# Designing a two-helix binder against a riboflavin-biosynthesis reductase, one substitution at a time

The target is a reductase from the riboflavin (vitamin B2) pathway of the bacterium *Halalkalibacterium halodurans*; the chain used here may be a single domain of it. The binder is a minibinder of 63 residues. Every structure and every outcome below was computed, not measured, so any of these predicted effects on binding may be mistaken.

Target sequence: MLFPYKSAQRKIAMGLISFMPKEKEIKKLQKTIDLYEKETEWELFLWKVEDDYVAVIGVCHLANGDAELHHLGVNPSFRQEGLGKRLIEEVKRRLEGRLLPTKETRAFFDVCQDD

Starting binder sequence: DEEFQKRLEELRSKIDKLQEEFDAVNRQPDSPRNRRRKRRLRRKMEEIFEEILDVIEEALEAQ

The two are predicted to dock like this:
């Protein structure tokens, strides 16, 4: 199930984001998580299975109601296919506008465009 | 700083290799042997992910 990020999950969220190519430096990870904590247009969600947070999805809301997909990370043990697509579909369902890829997420987003 | 970064890179590389092996097994027919192989690989990847979390925590505490 998809839950809004809270600062209590900072370590697990940073670990999941760190699988993104541009999030490999610890200082960059700190800046990224601070962005989600401090800026209202940046919104981060975690996917929970039982008692574990196993995936993360992060977006930036645009003035026109669209959102850009900036981060997607999945615990390696849960990379069976479908979970990343499920996160994207759930975020799409919550938006007034469209979910748009960024350079960093385009390849994955394009694989998930089965709708 | 540099030490934590190198540890993270090493751990990520290990996960990438395990993921490749997992994907190869997952393309094979379902069998008790292949289910055991996948469970072993998942446990290894989970252990490494926990190490990644530990490195992140250690790096944050060193600030």
């Amino acid at each position: 199930m998809l839950f809004p990020y809270k600062s209590a999950q900072r370590k697990i969220a940073m670990g999941l984001i760190s699988f993104m190519p541009k999030e490999k430096e610890i200082k960059k990870l700190q800046k990224t998580i601070d962005l989600y904590e401090k800026e209202t247009e940046w919104e981060l969600f975690l996917w929970k299975v039982e008692d574990d947070y196993v995936a993360v999805i992060g977006v930036c809301h645009l003035a026109n109601g669209d959102a850009e997909l900036h981060h997607l990370g999945v615990n390696p043990s849960f990379r069976q296919e479908g979970l990343g697509k499920r996160l994207i579909e759930e975020v799409k369902r919550r938006l007034e506008g469209r979910l748009l890829p960024t350079k960093e997420t385009r390849a994955f987003f394009d694989v998930c465009q089965d709708d | 700083d540099e030490e934590f970064q190198k540890r993270l890179e090493e751990l990520r590389s290990k996960i990438d290799k395990l993921q490749e092996e997992f994907d190869a097994v997952n393309r094979q027919p379902d069998s008790p042997r292949n289910r055991r192989r996948k469970r072993r690989l998942r446990r290894k990847m989970e252990e490494i992910f926990e190490e990644i979390l530990d490195v992140i925590e250690e790096a944050l505490e060193a600030q």

## The site and the starting interface

The site combines a greasy helical surface with a polar rim. Target Ile12, Met14, Gly15, Leu16, Phe19, Ile26 and Leu29 form the apolar part, with target Lys11 at one side. Around them lie target Lys24 and Glu25 in one loop, and Asn75 to Glu81 in another.

The binder meets this surface with two helices. In the starting model, binder Phe49 on helix 2 sat at the centre, against target Ile12, Gly15, Leu16, Phe19, Asn75 and Pro76. Binder Leu53, Ile56 and Leu60 extended the apolar face along the same helix, and binder Glu57 paired with target Lys11. On helix 1, binder Phe4 and Leu8 covered target Ile26, while binder Gln5 and Arg12 hydrogen-bonded to the target backbone.

Each trial below was compared with the best design so far, which changed only when a trial outranked it.

## The connecting loop and the end of helix 2

Trial 1 tested D30N, in the loop between the helices. In silico it performed about as well as the starting design, which stayed the best design so far. Neither Asp30 nor its replacement had a steady contact with the target. The substitution removed a negative charge, but probably too far from the target to matter.

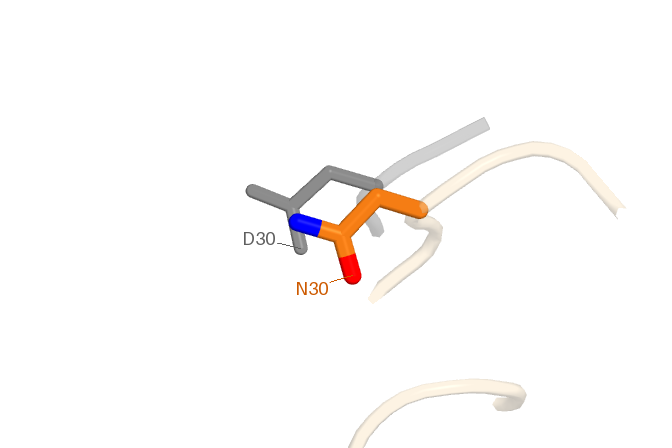
Close-up of D30N, with the old side chain in gray and the new one in orange; no target residue is close enough to be drawn in blue. Dashes in these pictures mark polar contacts in a single prediction; only those that persist from model to model count as bonds in the text.

Trial 2 tested I56P, on the target-facing side of helix 2. The modelled interface deteriorated badly, and the substitution was not kept. Ile56 had rested against target Met14; Pro56 made only marginal contact with target Met14, Ile26 and Leu29. Contacts elsewhere also went, including binder Leu8 with target Ile26 and binder Phe49 with target Gly15. Proline fits poorly inside a helix, so a disturbed helix 2 is a likely reason.

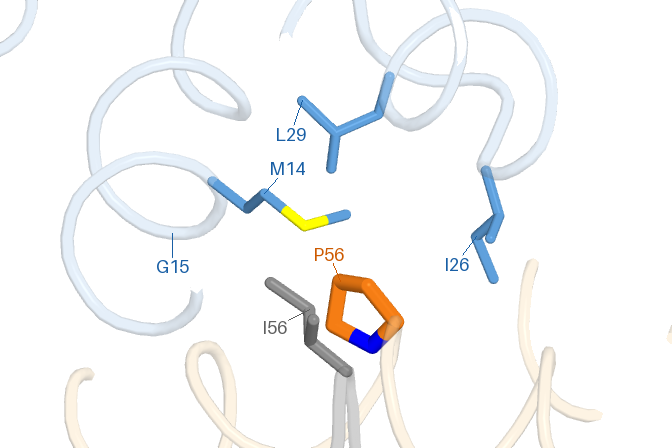
Close-up of I56P, with target Met14, Gly15, Ile26 and Leu29.

## The centre of helix 2 and its ends

Trial 3 combined F4T/M45H/E46D/F49M. It underperformed the best design so far by a wide margin, so the starting design still stood. Thr4 and His45 kept their predecessors' contacts with target Ile26 and Pro76. Asp46, however, lost the hydrogen bonds that Glu46 had made to target Asn75 and Ser77, and Met49 kept only target Gly15 and Phe19 from the broad surface Phe49 had covered. The lost contacts at 46 and 49 may explain the drop, though the trial cannot separate them.

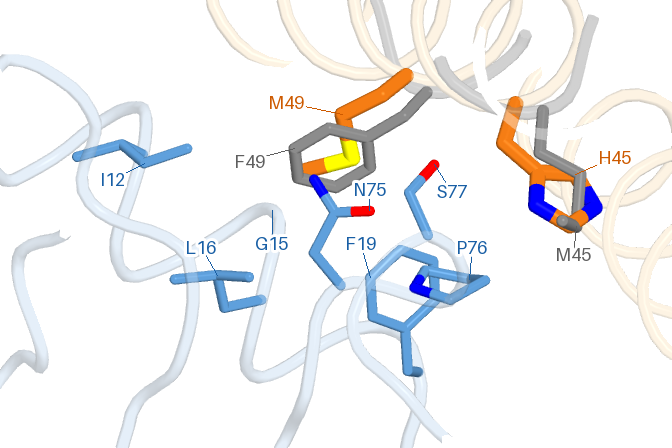
Close-up of F49M and M45H, with target Ile12, Gly15, Leu16, Phe19, Asn75, Pro76 and Ser77.

Trial 4 combined R12N/M45T/I56Y/L60Y. It too fell far behind in silico and was set aside. Asn12 lost the hydrogen bonds Arg12 had made to the backbone of target Ser18 and Lys24. Tyr56 reached target Gly15, Ser18, Ile26 and Leu29 but gave up Met14, and Tyr60 exchanged target Met14 for Arg10 while keeping Gln30. Thr45 still touched target Pro76. The larger tyrosines may have forced neighbours to shift, since binder Ile15 and Phe49 each lost a contact, but no single substitution can be blamed.

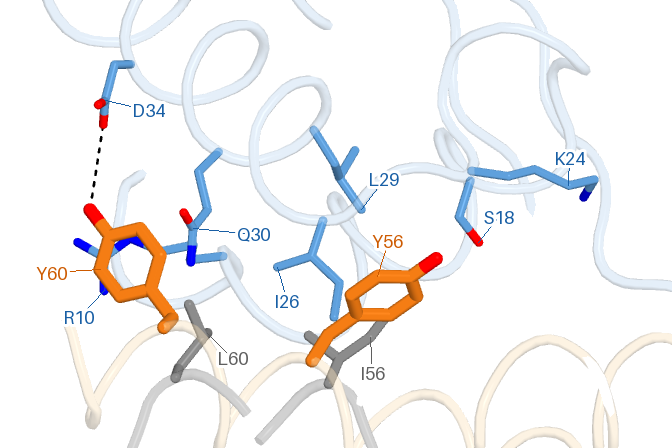
Close-up of I56Y and L60Y, with target Arg10, Ser18, Lys24, Ile26, Leu29, Gln30 and Asp34.

Trial 5 tested M45L alone, on the part of helix 2 facing target Pro76. The modelled interface improved plainly, and M45L was carried forward in the new best design so far. Met45 had rested against target Pro76; Leu45 kept that contact and added target Ser77. Leucine is apolar like methionine, so the modest extra contact is a plausible reason for the gain.

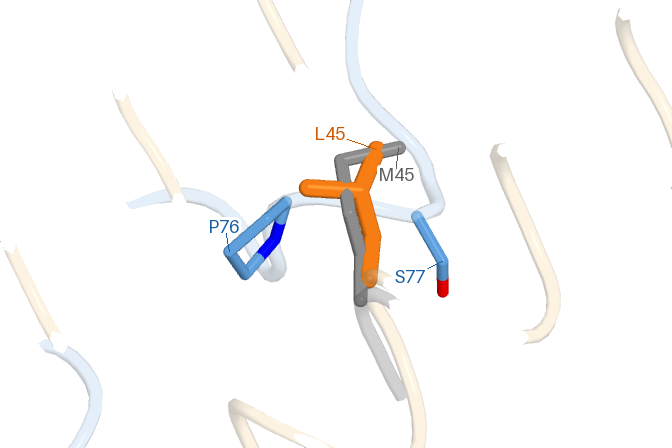
Close-up of M45L, with target Pro76 and Ser77.

Trial 6 combined L45N/F49K/I52V/A59L. It underperformed heavily, leaving the design with M45L in place. Asn45 gained a hydrogen bond to target Asn75 but lost Ser77. Lys49 merely grazed target Asp52 and Asn75, abandoning the apolar surface under Phe49. Val52 lost the firm contact Ile52 had made with target Phe19, whereas Leu59 kept target Ile26 and added Gln30. A charged lysine in place of a central aromatic ring is the likeliest culprit, although the other substitutions may have contributed.

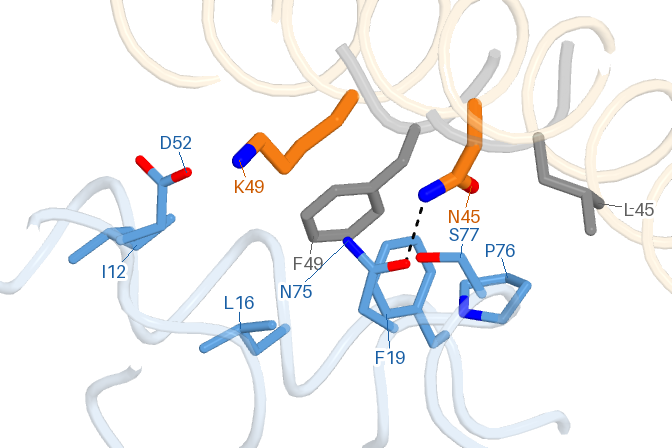
Close-up of F49K and L45N, with target Ile12, Leu16, Phe19, Asp52, Asn75, Pro76 and Ser77.

## Helix 1 beside target Lys24

Trial 7 combined F4Y/R12M/D23W/I52W. In silico it was level with the best design so far, which did not change. Tyr4 kept target Ile26, touched Lys24 and Glu25, and hydrogen-bonded to the backbone of Lys24. Met12 exchanged Arg12's contacts with target Lys24 for one with Phe19. Trp23 rested on target Gln80, to which Asp23 had hydrogen-bonded, and Trp52 added hydrogen bonds at target Gly15 and Ser18. Binder Gln5, meanwhile, lost its contacts with target Lys24, Glu25 and Ile26. Gains and losses may have cancelled out.

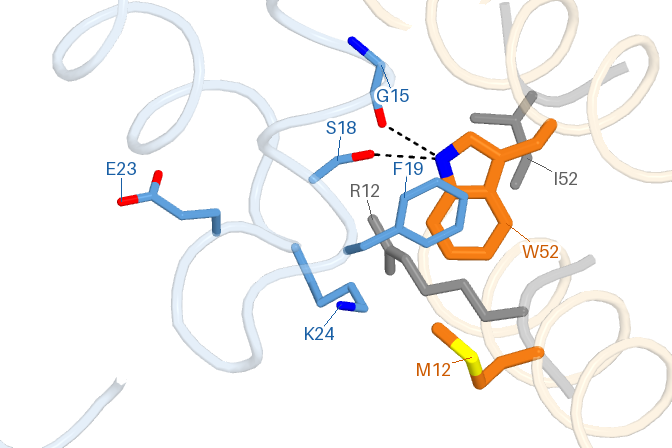
Close-up of I52W and R12M, with target Gly15, Ser18, Phe19, Glu23 and Lys24.

Trial 8 tested R12F alone. It brought no clear change, and Arg12 stayed. Arg12 had hydrogen-bonded to the backbone of target Lys24 and lain along that residue. Phe12 gave up the hydrogen bond but covered target Ser18, Phe19 and Lys24. Apolar contact may have compensated for the lost polar one, which would suggest that this position tolerates either kind of side chain.

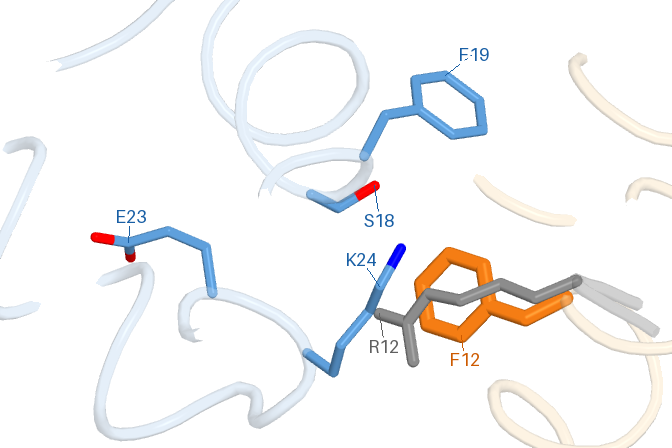
Close-up of R12F, with target Ser18, Phe19, Glu23 and Lys24.

Trial 9 combined F4E/Q5H/E46D/E57L. It plainly underperformed the best design so far and was dropped. Glu4 kept only a loose hold on target Ile26. His5 touched target Lys24 but lost Gln5's hydrogen bonds to the backbone of Lys24 and Ile26. Asp46 kept target Ser77 but not Asn75, and Leu57 still touched target Lys11 without the salt bridge made by Glu57. Lost polar and charged pairings probably hurt, but their shares are unknown.

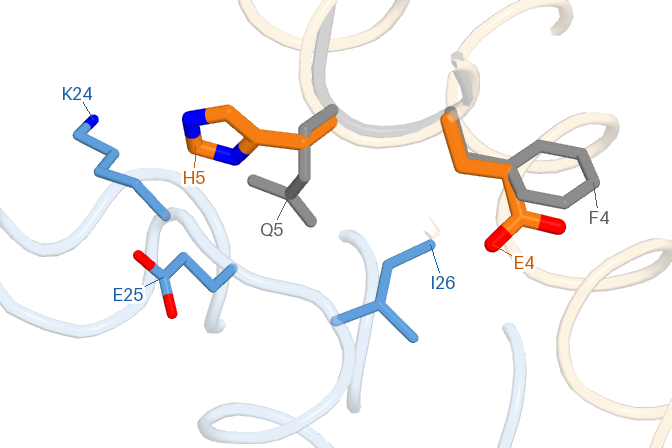
Close-up of Q5H and F4E, with target Lys24, Glu25 and Ile26.

## Apolar supports on both helices

Trial 10 combined F4W/L8A/I15L/R42Y. The modelled interface deteriorated sharply, so none of these was kept. Trp4 had only a slight contact with target Ile26, and Ala8 had no steady contact where Leu8 had covered that same residue. Leu15 preserved Ile15's contacts with target Phe19 and Pro76. Tyr42 touched target Ser77 but lost Arg42's salt bridge with Glu81. The weakened cover over Ile26 and the missing charge pair are both reasonable suspects.

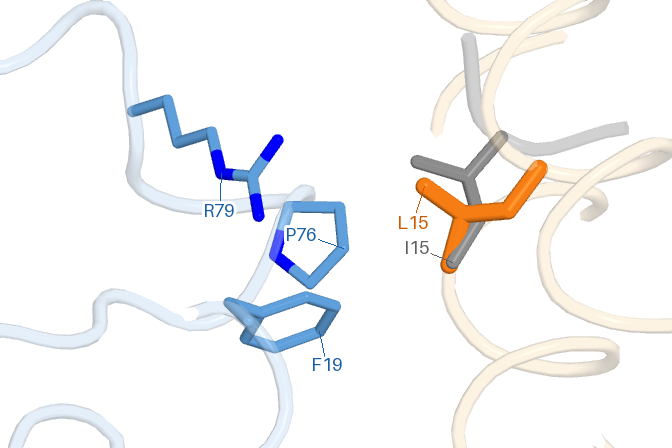
Close-up of I15L, with target Phe19, Pro76 and Arg79.

Trial 11 tested L60N alone, near the end of helix 2. It matched the best design so far without surpassing it, so Leu60 remained. Leu60 had lain against target Met14 and Gln30; Asn60 kept Met14 and hydrogen-bonded to Gln30. That polar contact may have made up for the lost apolar surface.

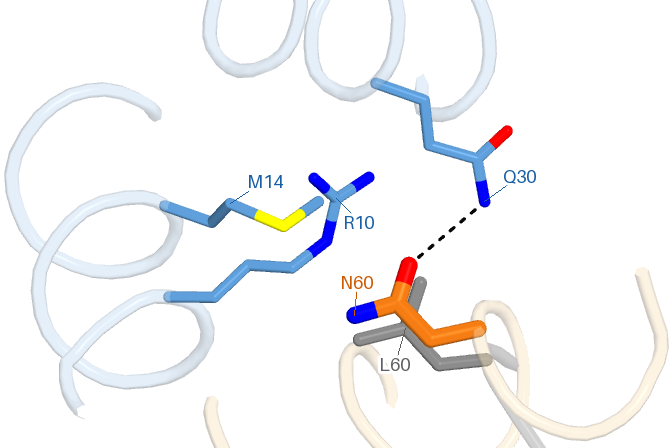
Close-up of L60N, with target Arg10, Met14 and Gln30.

Trial 12 combined L8K/D23M/F49Y/L53H. It was far worse in silico, and the best design so far was unchanged. Lys8 hydrogen-bonded to the backbone of target Ser18 and Glu23 but left Ile26. Met23 lost Asp23's hydrogen bond to target Gln80. Tyr49 stayed on target Leu16, Asn75 and Pro76 but lost Ile12, Gly15 and Phe19, while His53 had only weak contact where Leu53 had covered Lys11 and Ile12. More polar side chains on an apolar surface may account for much of the loss, though the trial cannot apportion it.

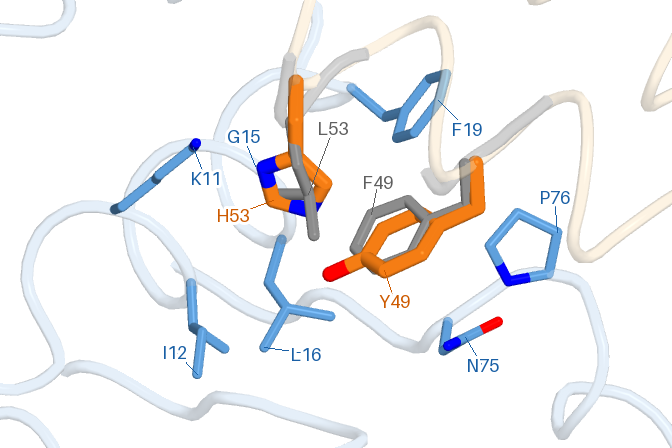
Close-up of F49Y and L53H, with target Lys11, Ile12, Gly15, Leu16, Phe19, Asn75 and Pro76.

## The polar rim around target Ser77 to Glu81

Trial 13 combined F4I/R42Q/L45Q/E57V. It ranked plainly lower and was not adopted. Ile4 kept target Ile26. Gln42 hydrogen-bonded to the backbone of target Pro76 and touched Ser77, but had no salt bridge with Glu81. Gln45 kept Pro76 and lost Ser77, and Val57 touched target Lys11 without pairing with its charge. The loss of charge pairs at both 42 and 57 is a possible cause.

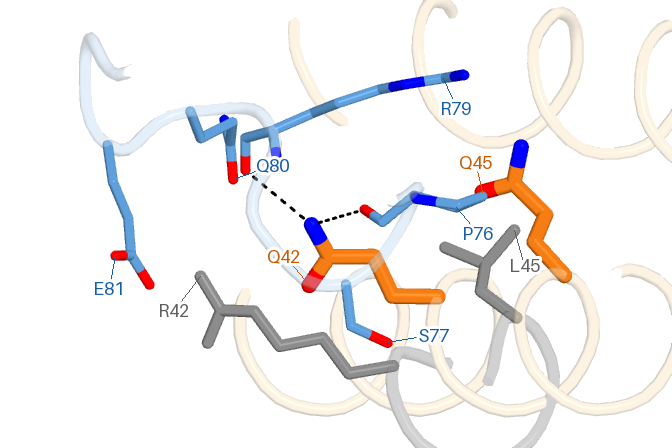
Close-up of R42Q and L45Q, with target Pro76, Ser77, Arg79, Gln80 and Glu81.

Trial 14 tested R42K alone. The prediction hardly moved, and Arg42 was retained. Both side chains formed a salt bridge with target Glu81. Since lysine and arginine are both positively charged, the preserved pairing probably explains the similar result.

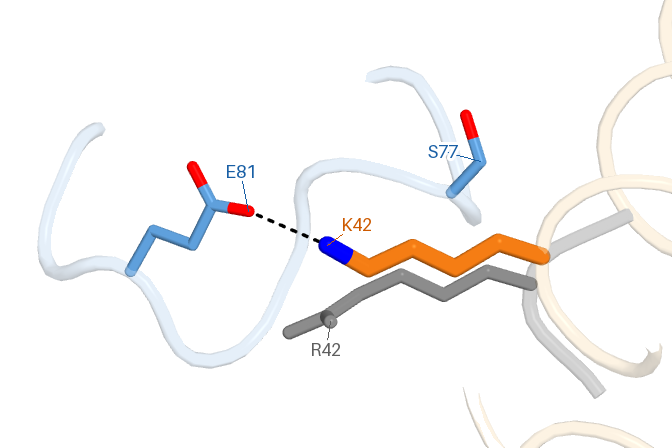
Close-up of R42K, with target Ser77 and Glu81.

Trial 15 combined D1S/R12F/Q19E/E46N. It plainly outperformed the best design so far, and all of these substitutions were carried forward with M45L. Residue 1 had no steady contact before or after. Phe12 again covered target Ser18, Phe19 and Lys24. Glu19 kept Gln19's contact with target Arg79 and added a salt bridge, and Asn46 retained the hydrogen bond to Asn75 while resting against Ser77. Binder Arg42 also gained hydrogen bonds to the backbone of target Ser77 and Arg79. The new charge pair at 19 may have helped, but only R12F had been tested alone, without clear benefit, so the credit belongs to the group.

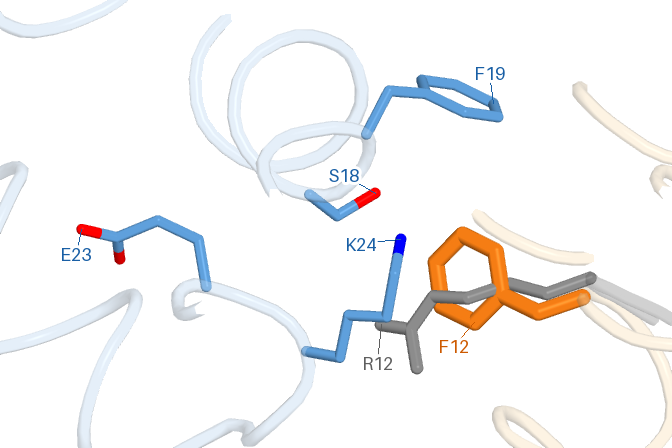
Close-up of R12F within D1S/R12F/Q19E/E46N, with target Ser18, Phe19, Glu23 and Lys24.

Trial 16 combined E19D/F22Y/D23R/R42K. It kept pace with the best design so far but did not replace it. Asp19 preserved the salt bridge with target Arg79, and Tyr22 kept target Gln80 but lost Arg79. Arg23 lost Asp23's salt bridge with Arg79 and had only a faint contact with Gln80. Lys42 kept target Ser77 and the salt bridge with Glu81, without Arg42's backbone hydrogen bonds. The charge pairs surviving at 19 and 42 may have cushioned the losses.

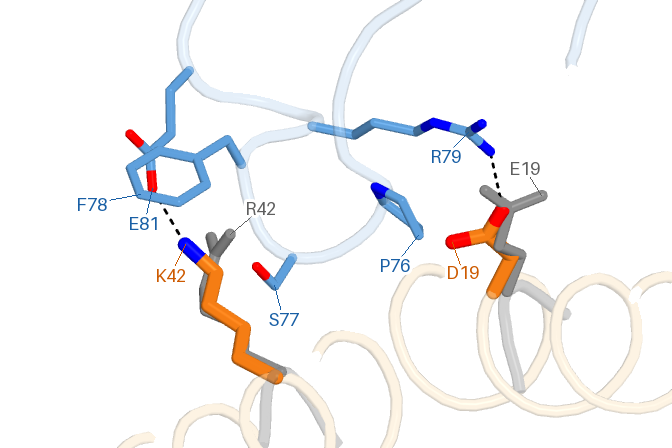
Close-up of R42K and E19D, with target Pro76, Ser77, Phe78, Arg79 and Glu81.

## Both helices revisited

Trial 17 combined Q5G/F12W/E19M/L60F. The modelled interface plainly deteriorated, and the previous best was kept. Gly5 lost Gln5's backbone hydrogen bonds at target Lys24 and Ile26. Trp12 hydrogen-bonded to target Ser18 but lost Phe19. Met19 touched target Pro76 and Arg79 without a salt bridge, and Phe60 kept Leu60's contacts while adding Ile26. Glycine has no side chain to replace glutamine's contacts, which may be part of the reason.

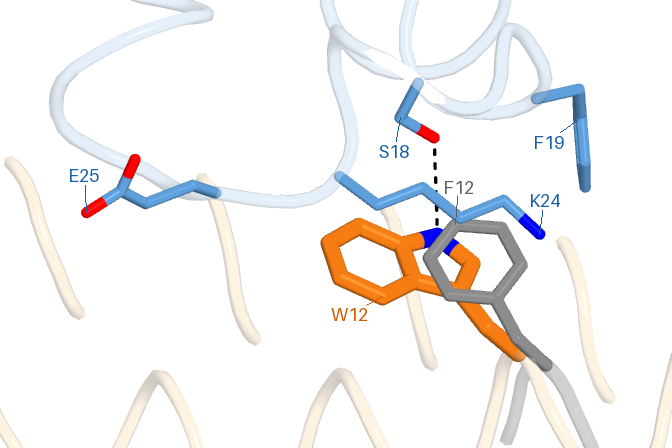
Close-up of F12W, with target Ser18, Phe19, Lys24 and Glu25.

Trial 18 tested F49N alone. It clearly underperformed, so Phe49 stayed. Phe49 had spanned target Ile12, Gly15, Leu16, Phe19, Asn75 and Pro76; Asn49 kept only light contact with Phe19 and Asn75. A small polar side chain probably cannot replace the aromatic ring on this largely apolar surface.

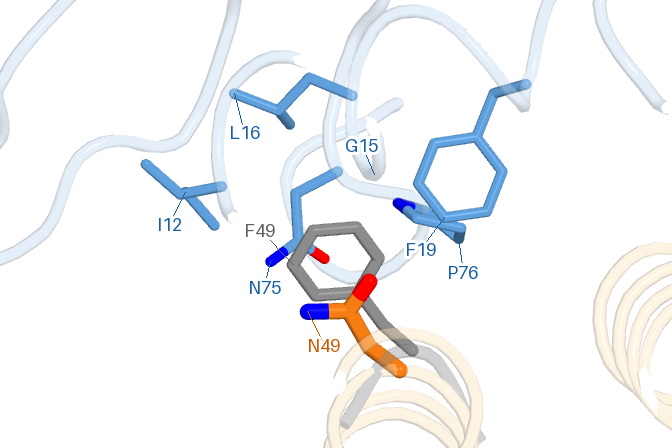
Close-up of F49N, with target Ile12, Gly15, Leu16, Phe19, Asn75 and Pro76.

Trial 19 tested N26D alone, at the edge of helix 1. There was no meaningful difference, and Asn26 was kept. Asn26 had hydrogen-bonded to target Gln80, while Asp26 barely reached it. That contact seems to contribute little to the prediction.

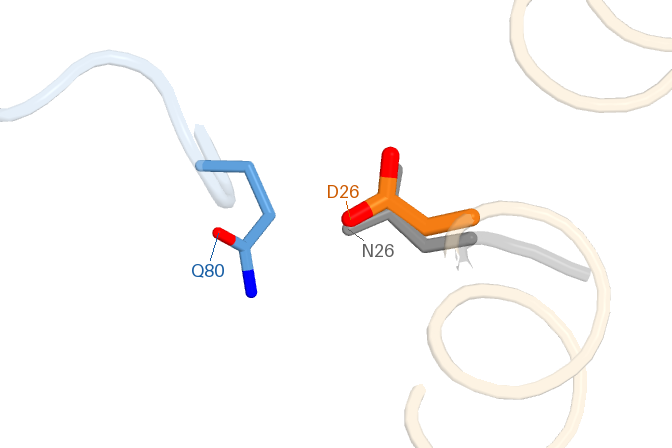
Close-up of N26D, with target Gln80.

## The final design

The overall best was the design from trial 15: the starting binder with M45L and D1S/R12F/Q19E/E46N. It was predicted to outperform the start by a large margin, with a confidently modelled interface.

Final binder sequence: SEEFQKRLEELFSKIDKLEEEFDAVNRQPDSPRNRRRKRRLRRKLNEIFEEILDVIEEALEAQ

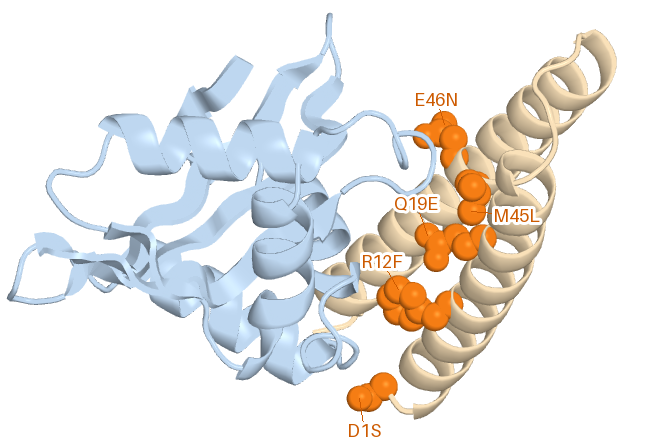
The whole final complex, with the target in pale blue, the binder in pale orange, and the side chains that differ from the start as orange spheres.

## What this target wants from a binder

The predictions favor a continuous apolar face on helix 2. Position 49 is its clearest anchor: Phe suits the surface around target Ile12, Leu16, Phe19 and Pro76. Asn alone was plainly worse there, and Met, Lys and Tyr appeared only in combinations that lost heavily. Position 45 favors Leu over Met against target Pro76 and Ser77. At 56, Ile is favored and Pro should be avoided. Keeping Leu at 53, and at 8 over target Ile26, is sensible but less certain, because their replacements were tested only in groups.

Around the rim, complementary charge is the safer choice. Position 42 accepts Arg or Lys opposite target Glu81. An acidic residue at 19 suits target Arg79, and Glu57 suits Lys11, though neither effect was isolated. Gln5 is also worth keeping for its hydrogen bonds to the target backbone, with the same caution.

Some positions leave more freedom. Arg and Phe performed alike at 12, as did Leu and Asn at 60, Asn and Asp at 26, and Asp and Asn at 30. What the predictions most advise against is breaking helix 2 with proline or placing a small polar residue at its aromatic centre.